# An antibody Fv against a HEAT repeat domain-containing protein

The target was a HEAT repeat domain-containing protein from Aeromonas.

Target sequence: MMNNEQKLIHHLLAGVKDPRSDVKAAALIAIGESGMIDEDLFIAALEDGVKDPRADVKAAAHAGMGRMLRNSNRQ

Starting Fv, with VH and VL each numbered sequentially: VH: QVQLVESGGVVVQPGGSLRLSCAASGFTFSSYGMHWVRQAPGKGLEWVSLIHWDPDYFHYSDSVKGRFTISRDNSKNSLYLQMNSLRTEDTALYYCAKQNNPRIRRQGFDAWGQGTLVTVSS VL: QSVLTQPPSASGTPGQRVTISCSGSSADFASLYINWYQHLPGTAPKLLIYSNNQRPSGVPDRFSGSKSGTSASLAISGLQSEDEADYYCAAFVGYGSVVFGGGTKLTVL

Co-folded model of the target and the binder:
């Protein structure tokens, strides 16, 4: 049974799989805002997003990476 | 204590199928990525497959892709490996392994089972 | 296919310091996090080092890891007879792959 954190991560990842570029782009931004740099599924989603052929998804992935670095609690 | 116990290894013919199981205890199984690693006789360790804490996410080595399917049942604390189209080179001791960190798979495997032997021969 | 290369064997006498190398065949080696495993025949492998130089709880500090350039090393100081084992380096590569080195058989003389 997934806890609440796992449920939210799962749904953000589902948004990254959405075929609509605006939904995927929003999910990638939200992943970055989470600052969860130690969630490998989020890092994989961002790295995949920079390879997406759609420009709005690529831009969201790069922005998500920058937001992830800023919001990270790695310190 | 953390325990991983593999089962299902038997002698099977080439082209056959076999399902391995790994029973987990002593940790929150549903939070961790889980791996299969194998060792052929006289050879080194070879990574086979990964399934993440979210079971929709999984990966395979090229040597088994298309033939093996990794799965997990979090309600039973169990990891599975369905092996189809078996070849003699799949003969190995198969280990179940737990990621050190729930989410950061690159931090290695801190718990391993003792392995279950699969022999593929005619 | 990424490859981690280890010497096939190493040896030392009790009390000595020995090192086991692990080198990569690609430019990507610098970005890899190297893990080390001890494998005693007939037992499960044991994690000795993760993330290049981190020791799990319960691993003695005479085991240490380092990484520079295109090479990583496992160092064992104060060598003991029970250290006789196979040692593997490993790394996660890309999104899903894991690679093991070929292994080094350490003999304690």
């Amino acid at each position: 049974m997934m806890n609440n954190e796992q449920k939210l991560i799962h749904h953000l990842l589902a948004g990254v799989k959405d075929p609509r570029s605006d939904v995927k782009a929003a999910a990638l931004i939200a992943i970055g805002e989470s600052g969860m740099i130690d969630e490998d599924l989020f890092i994989a989603a961002l790295e995949d997003g920079v390879k997406d052929p759609r420009a709005d998804v690529k831009a969201a992935a790069h922005a998500g990476m920058g937001r992830m670095l800023r919001n990270s609690n790695r310190q | 204590q953390v325990q991983l116990v593999e089962s299902g290894g038997v002698v099977v013919q080439p082209g056959g199928s076999l399902r391995l199981s790994c029973a987990a205890s002593g940790f929150t199984f549903s939070s961790y990525g889980m791996h299969w690693v194998r060792q052929a006789p006289g050879k080194g360790l070879e990574w086979v497959s990964l399934i993440h804490w979210d079971p929709d996410y999984f990966h395979y080595s090229d040597s088994v892709k298309g033939r093996f399917t990794i799965s997990r049942d979090n309600s039973k604390n169990s990891l599975y490996l369905q092996m189809n189209s078996l070849r003699t080179e799949d003969t190995a001791l198969y280990y179940c392994a737990k990621q050190n960190n729930p989410r950061i798979r690159r931090q290695g495997f801190d718990a391993w089972g003792q392995g279950t032997l699969v022999t593929v021969s005619s | 296919q990424s490859v981690l290369t280890q010497p096939p064997s190493a040896s030392g006498t009790p009390g000595q310091r020995v090192t086991i190398s692990c080198s990569g065949s690609s430019a990507d080696f610098a970005s890899l996090y190297i893990n080390w495993y001890q494998h005693l025949p007939g037992t499960a492998p044991k994690l000795l080092i993760y993330s290049n130089n981190q020791r799990p709880s319960g691993v003695p500090d005479r085991f240490s890891g380092s990484k520079s350039g295109t090479s990583a090393s496992l160092a064992i100081s104060g060598l003991q007879s029970e250290d006789e084992a196979d040692y593997y380096c490993a790394a996660f590569v890309g999104y899903g792959s894991v690679v093991f080195g070929g292994g080094t058989k350490l003999t304690v003389l």

Every structure described here was a computed model, and every binding outcome was predicted from those models rather than measured.

## CDR-H1 and its neighbouring loops

The first mutant combined VH S30L with VH D54N and was predicted to bind far worse than the starting design. The backbone of VH S30 had formed a hydrogen bond with target Q6, while VH D54, in CDR-H2, had rested against target H10 and hydrogen-bonded to it. Leucine added nonpolar bulk and asparagine removed a negative charge. The mutant could not be placed reliably on the target, and the loss could not be assigned to either change.

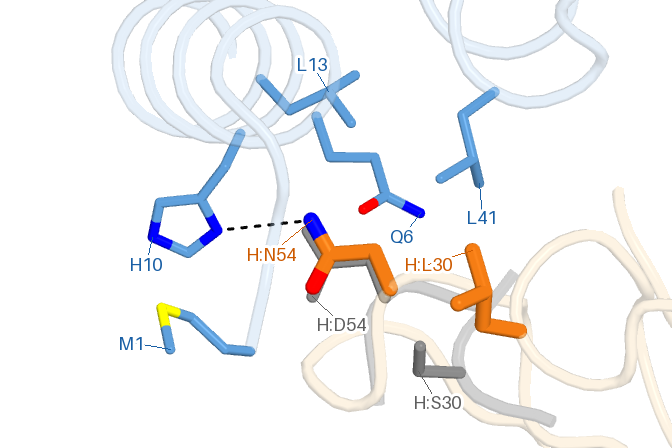
VH D54N and VH S30L near target Q6, H10, L13 and L41, with old side chains in gray, new ones in orange and target residues in blue. Only one of the repeated predictions is pictured each time, with dashes for its possible hydrogen bonds; the text goes by what most predictions agree on, which may be fewer bonds.

VH S31Y and VH I104F came next, and their predicted effect was strongly negative. VH S31 had only grazed target Q6, and VH I104, in CDR-H3, had lain against target D38. Both positions received larger, aromatic side chains, so crowding was a possible cause, but the model gave no dependable arrangement in which to check it.

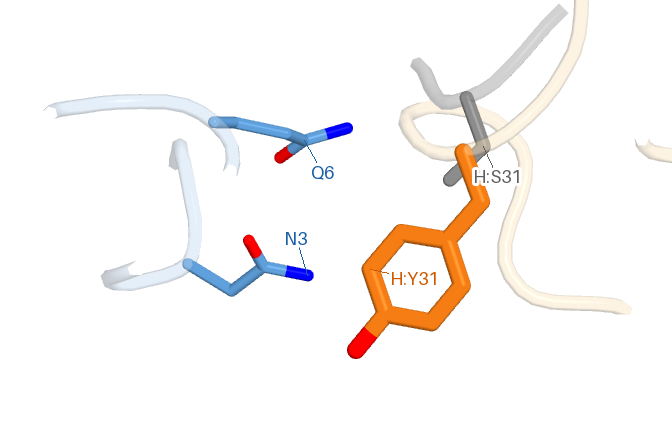
VH S31Y beside target N3 and Q6.

## CDR-H2 and the helix around target H10

With VH D54V alone, predicted binding was reduced. Valine still touched target H10 but could not make the aspartate's hydrogen bond. Nearby, VH S30 lost its bond to target Q6, and VH W53 lost both its bond to target E39 and its packing against target L41. New hydrogen bonds, from the VH D56 backbone to target K17 and from VH Q107 to target D40, apparently did not compensate. The result suggested that target H10 was better served when the loop offered it a polar partner.

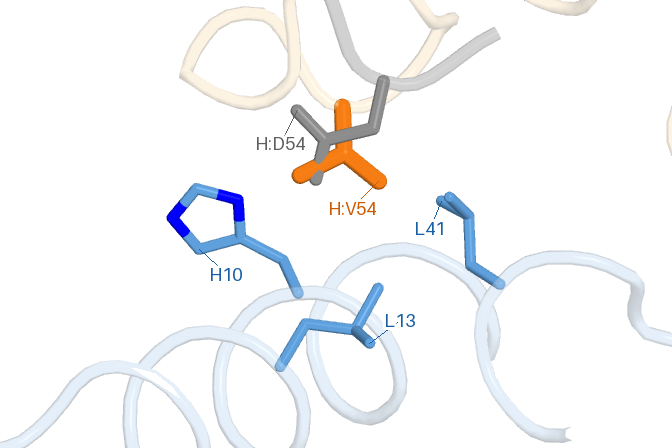
VH D54V with target H10, L13 and L41.

The modelled interface also deteriorated with VH D56N. The aspartate had made only glancing contact with target H10 and K17, and the asparagine made no lasting contact at all. VH W53 also ceased to pack against target E39 and L41. Because aspartate and asparagine are nearly the same size, the charge may have mattered, either by attracting target K17 from a distance or by helping to position the loop.

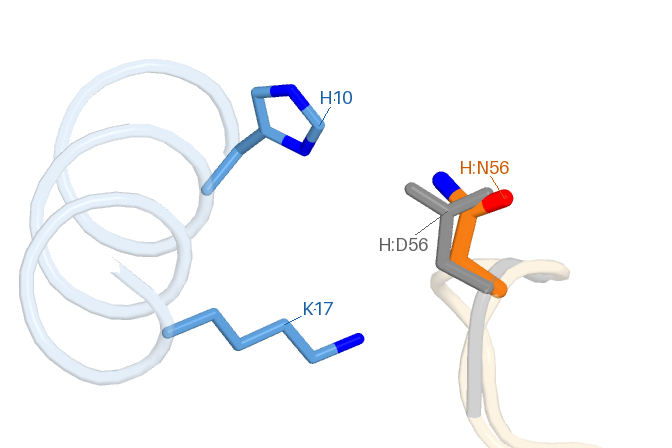
VH D56N near target H10 and K17.

The mutant carrying VH W53Y was far inferior to the running best by the score. The tryptophan had spread across target Q6, I9, E39 and L41 while hydrogen-bonding to E39; with tyrosine, no credible binding geometry emerged. Tyrosine is also an aromatic hydrogen-bond donor, but its ring is smaller and its donor points elsewhere. This patch probably needed the particular breadth and shape of the indole.

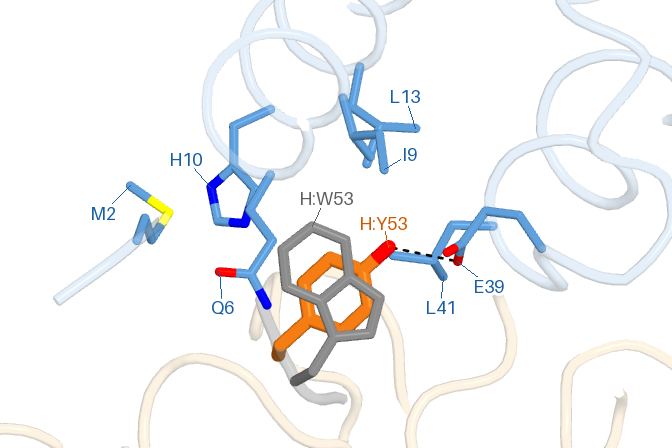
VH W53Y among target residues including Q6, I9, E39 and L41.

## CDR-H2, CDR-H3 and CDR-L3

Pairing VH D54E with VL Y95S reduced predicted binding. The longer glutamate kept the hydrogen bond to target H10 but no longer packed against it. In CDR-L3, VL Y95 had covered target A44 and E47 and hydrogen-bonded to E47, whereas the small serine found no consistent partner. Loss of the aromatic surface was a plausible cause, although the two changes were not tested separately.

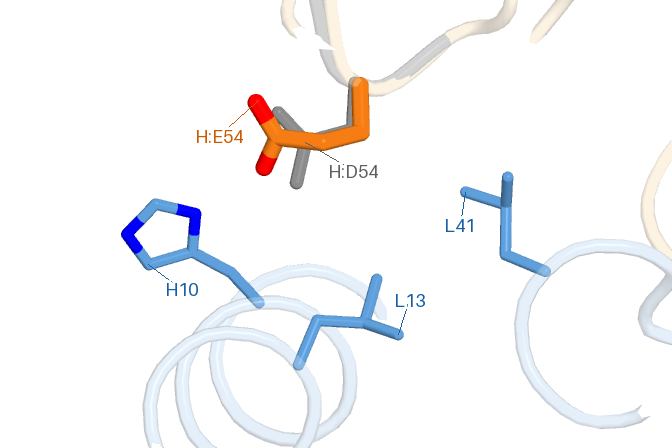
VH D54E with target H10, L13 and L41.

VH R103M had a large negative predicted effect. This CDR-H3 arginine had formed salt bridges with target E5 and E39, lain along E39, and made a main-chain hydrogen bond with the backbone of target D40. Methionine preserved a long, flexible side chain without the charge, and the complex could no longer be modelled with confidence. A positive group facing these acidic residues therefore seemed important.

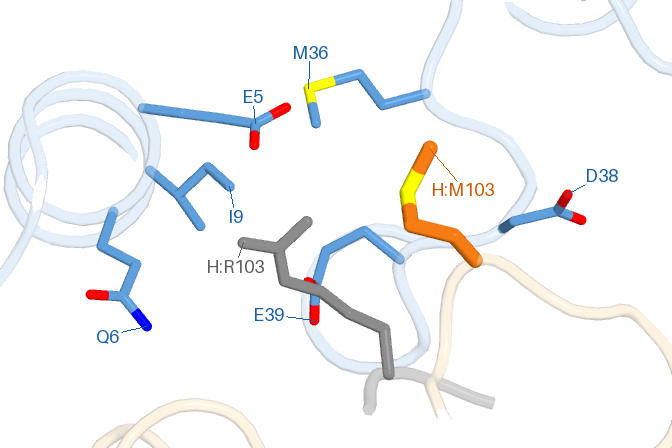
VH R103M, laid onto the earlier design's pose, near target E5, D38 and E39.

When VH Y57F was combined with VH R103H, the Fv was predicted to bind much worse. VH Y57 had packed against target L13, K17 and L41, and phenylalanine removed only its hydroxyl. Histidine, shorter than arginine and mostly neutral, was unlikely to sustain the salt bridges to target E5 and E39. The preceding mutant made VH 103 the likelier source of the loss, but no trustworthy pose was obtained, and a contribution from VH Y57F remained possible.

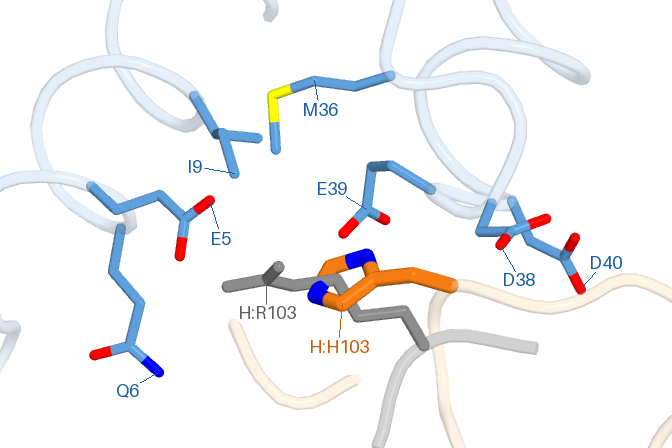
VH R103H, superimposed on the earlier design's pose, with target E5, D38, E39 and D40.

Predicted binding fell with VH D54Y. The tyrosine gave up the hydrogen bond to target H10, instead packing across target H10, L13 and L41 and bonding to target K17. The Fv shifted: the backbone bond to target Q6 passed from VH S30 to VH S31, and the backbones of VL Y95 and VL G96 gained bonds to target D40. Meanwhile VH W53 lost its packing and hydrogen bond with target E39. The larger ring appeared to gain its own contacts at the expense of more useful ones.

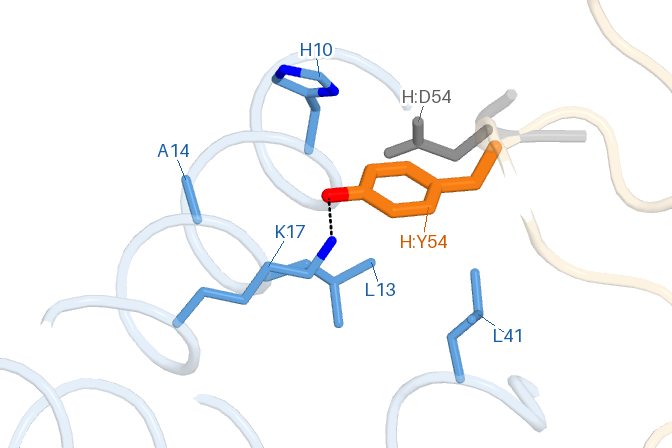
VH D54Y with target H10, L13, A14, K17 and L41.

## The VH loops at target D40 and H10

With VH R105N, predicted binding was improved, and this mutant became the running best. The arginine had held target D40 through a backbone hydrogen bond and a salt bridge, and the asparagine kept only the backbone bond. The contacts did not explain the gain. One possibility was that the salt bridge had not repaid the cost of immobilizing a long, charged side chain and stripping it of water.

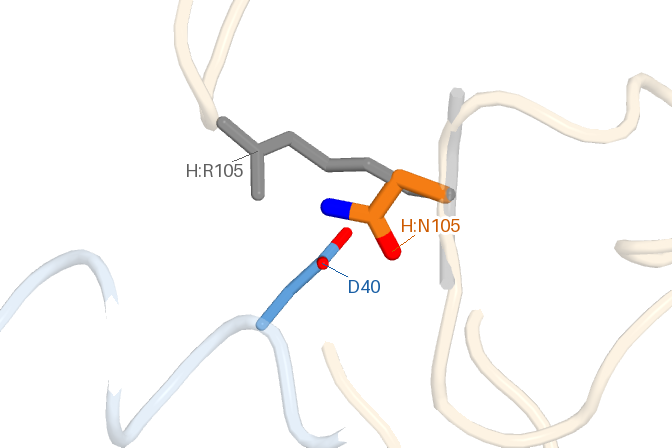
VH R105N beside target D40.

On that background, VH D54L and VH N105Y were introduced together. The modelled interface improved, and both were carried forward. VH Y105 kept the backbone bond to target D40 and added packing against target D40 and L41, while its neighbour VH R106 gained a backbone bond and packing with D40. VH L54 lay against target H10 without the aspartate's hydrogen bond, but VH D56 now supplied one. In exchange, VH W53 and VH Y57 left target L41, and VH R103 lost its salt bridge to target E5.

Neither change could be credited alone. However, target H10 retained a polar partner here, as it had not with valine or tyrosine at VH 54, which may explain why a nonpolar residue was now accommodated.

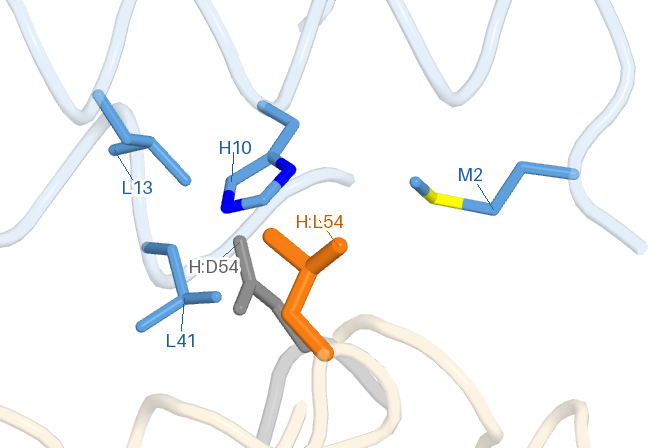
VH D54L with target M2, H10, L13 and L41.

## The surface around target L13, K17 and A44

VH Y57D sharply reduced predicted binding relative to the new running best. The tyrosine had packed against target L13 and K17 and hydrogen-bonded to the L13 backbone, whereas aspartate scarcely reached target K17 and L41. Although VH W53 and VL Y95 picked up contact with target L41, VH R106 lost its packing against target D40, as did VL Y95 against target A45 and D48. A negative charge near the lysine was apparently a poor substitute for the ring's reach and surface.

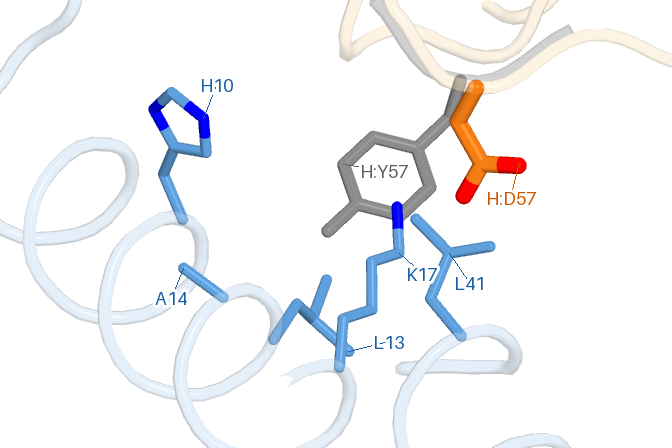
VH Y57D near target H10, L13, A14, K17 and L41.

VL Y95W left predicted binding essentially unchanged, and the tyrosine was retained. In the running best, VL Y95 lay over target A44, A45 and D48 and hydrogen-bonded to D48. Tryptophan covered the same residues and extended to target L41, but lacked the hydrogen bond. The extra packing may have balanced that loss, with the small alanines leaving room for either ring.

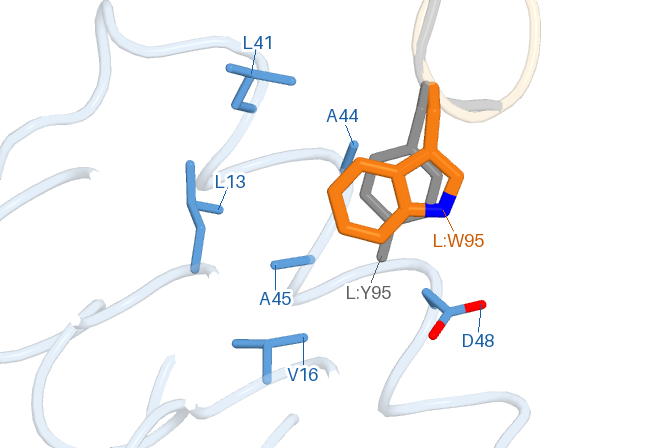
VL Y95W with target residues including L41, A44, A45 and D48.

## VH 56 together with CDR-H3 and CDR-L3

The combination of VH D56Y and VH Y105D was predicted to bind far worse than the running best. It removed both the carboxylate that bonded to target H10 and the ring that covered target D40 and L41, and no well-defined complex resulted. Aspartate at VH 105 would also have brought a negative charge close to target D40, unlike arginine, asparagine or tyrosine. Repulsion was a reasonable inference, though it could not be separated from the effect at VH 56.

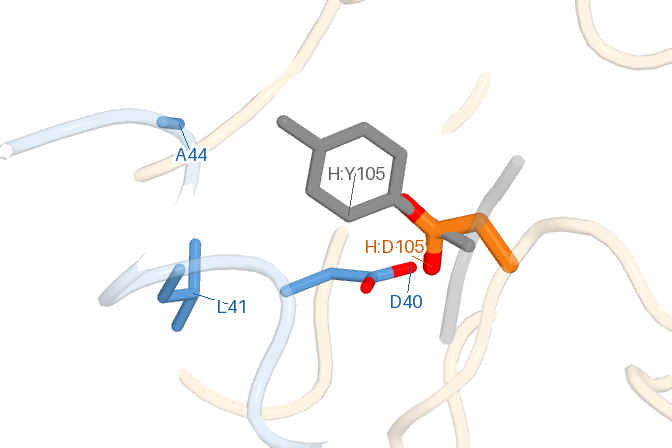
VH Y105D near target D40, L41 and A44.

With VH D56P and VL Y95F, the modelled interface deteriorated greatly. VH D56 had hydrogen-bonded to target H10 and VL Y95 to target D48, and neither new side chain could do the same. Proline may also have distorted CDR-H2. Since tryptophan at VL 95 had lost the bond to target D48 at no clear cost, suspicion fell mainly on the proline, but the changes were paired and the mutant's placement was too uncertain to confirm this.

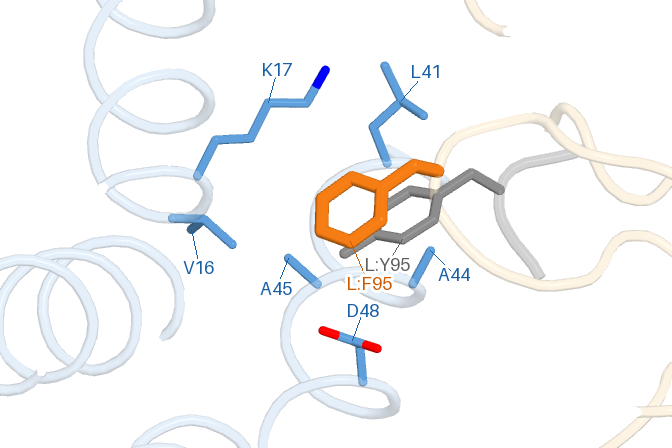
VL Y95F with target residues including L41, A44, A45 and D48.

## The interface as a whole

The best design overall carried VH D54L and VH R105Y, the latter reached by way of asparagine. It was predicted to bind far better than the starting Fv, although its interface was modelled with only moderate confidence.

Final sequence: VH: QVQLVESGGVVVQPGGSLRLSCAASGFTFSSYGMHWVRQAPGKGLEWVSLIHWLPDYFHYSDSVKGRFTISRDNSKNSLYLQMNSLRTEDTALYYCAKQNNPRIYRQGFDAWGQGTLVTVSS VL: QSVLTQPPSASGTPGQRVTISCSGSSADFASLYINWYQHLPGTAPKLLIYSNNQRPSGVPDRFSGSKSGTSASLAISGLQSEDEADYYCAAFVGYGSVVFGGGTKLTVL

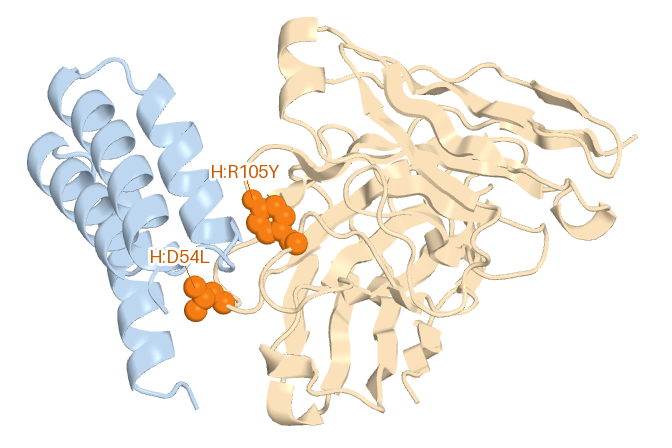
The whole final complex, with the target in pale blue, the Fv in pale orange and the side chains from VH D54L and VH R105Y as orange spheres.

Along the target helix running through Q6, H10 and K17, the predictions favored large aromatic side chains able to donate a hydrogen bond: tryptophan at VH 53, spanning target Q6, I9 and the nearby E39, and tyrosine at VH 57, against target L13 and K17. They also favored a polar partner for target H10, supplied in the end by aspartate at VH 56. Leucine at VH 54 was supported only in company with that aspartate and with VH Y105.

At the acidic stretch from target D38 to D40, the preferred arrangement had arginine at VH 103 paired with target E39, and the CDR-H3 backbone hydrogen-bonded to target D40. VH I104 packed against target D38 and D40, and VH 105 did best with an uncharged residue, finally a tyrosine reaching target L41. VH H52 also touched target L41, and VH R106 formed salt bridges with target D40 and E47, though neither position was varied. Over target A44, A45 and D48, either tyrosine or tryptophan served at VL 95.

The predictions argued against shrinking the ring at VH 53, removing the charge at VH 56 or VH 103, and placing aspartate at VH 57. On the weaker evidence of paired changes, they also disfavored aspartate at VH 105, serine at VL 95, and added bulk in CDR-H1 or at VH 104.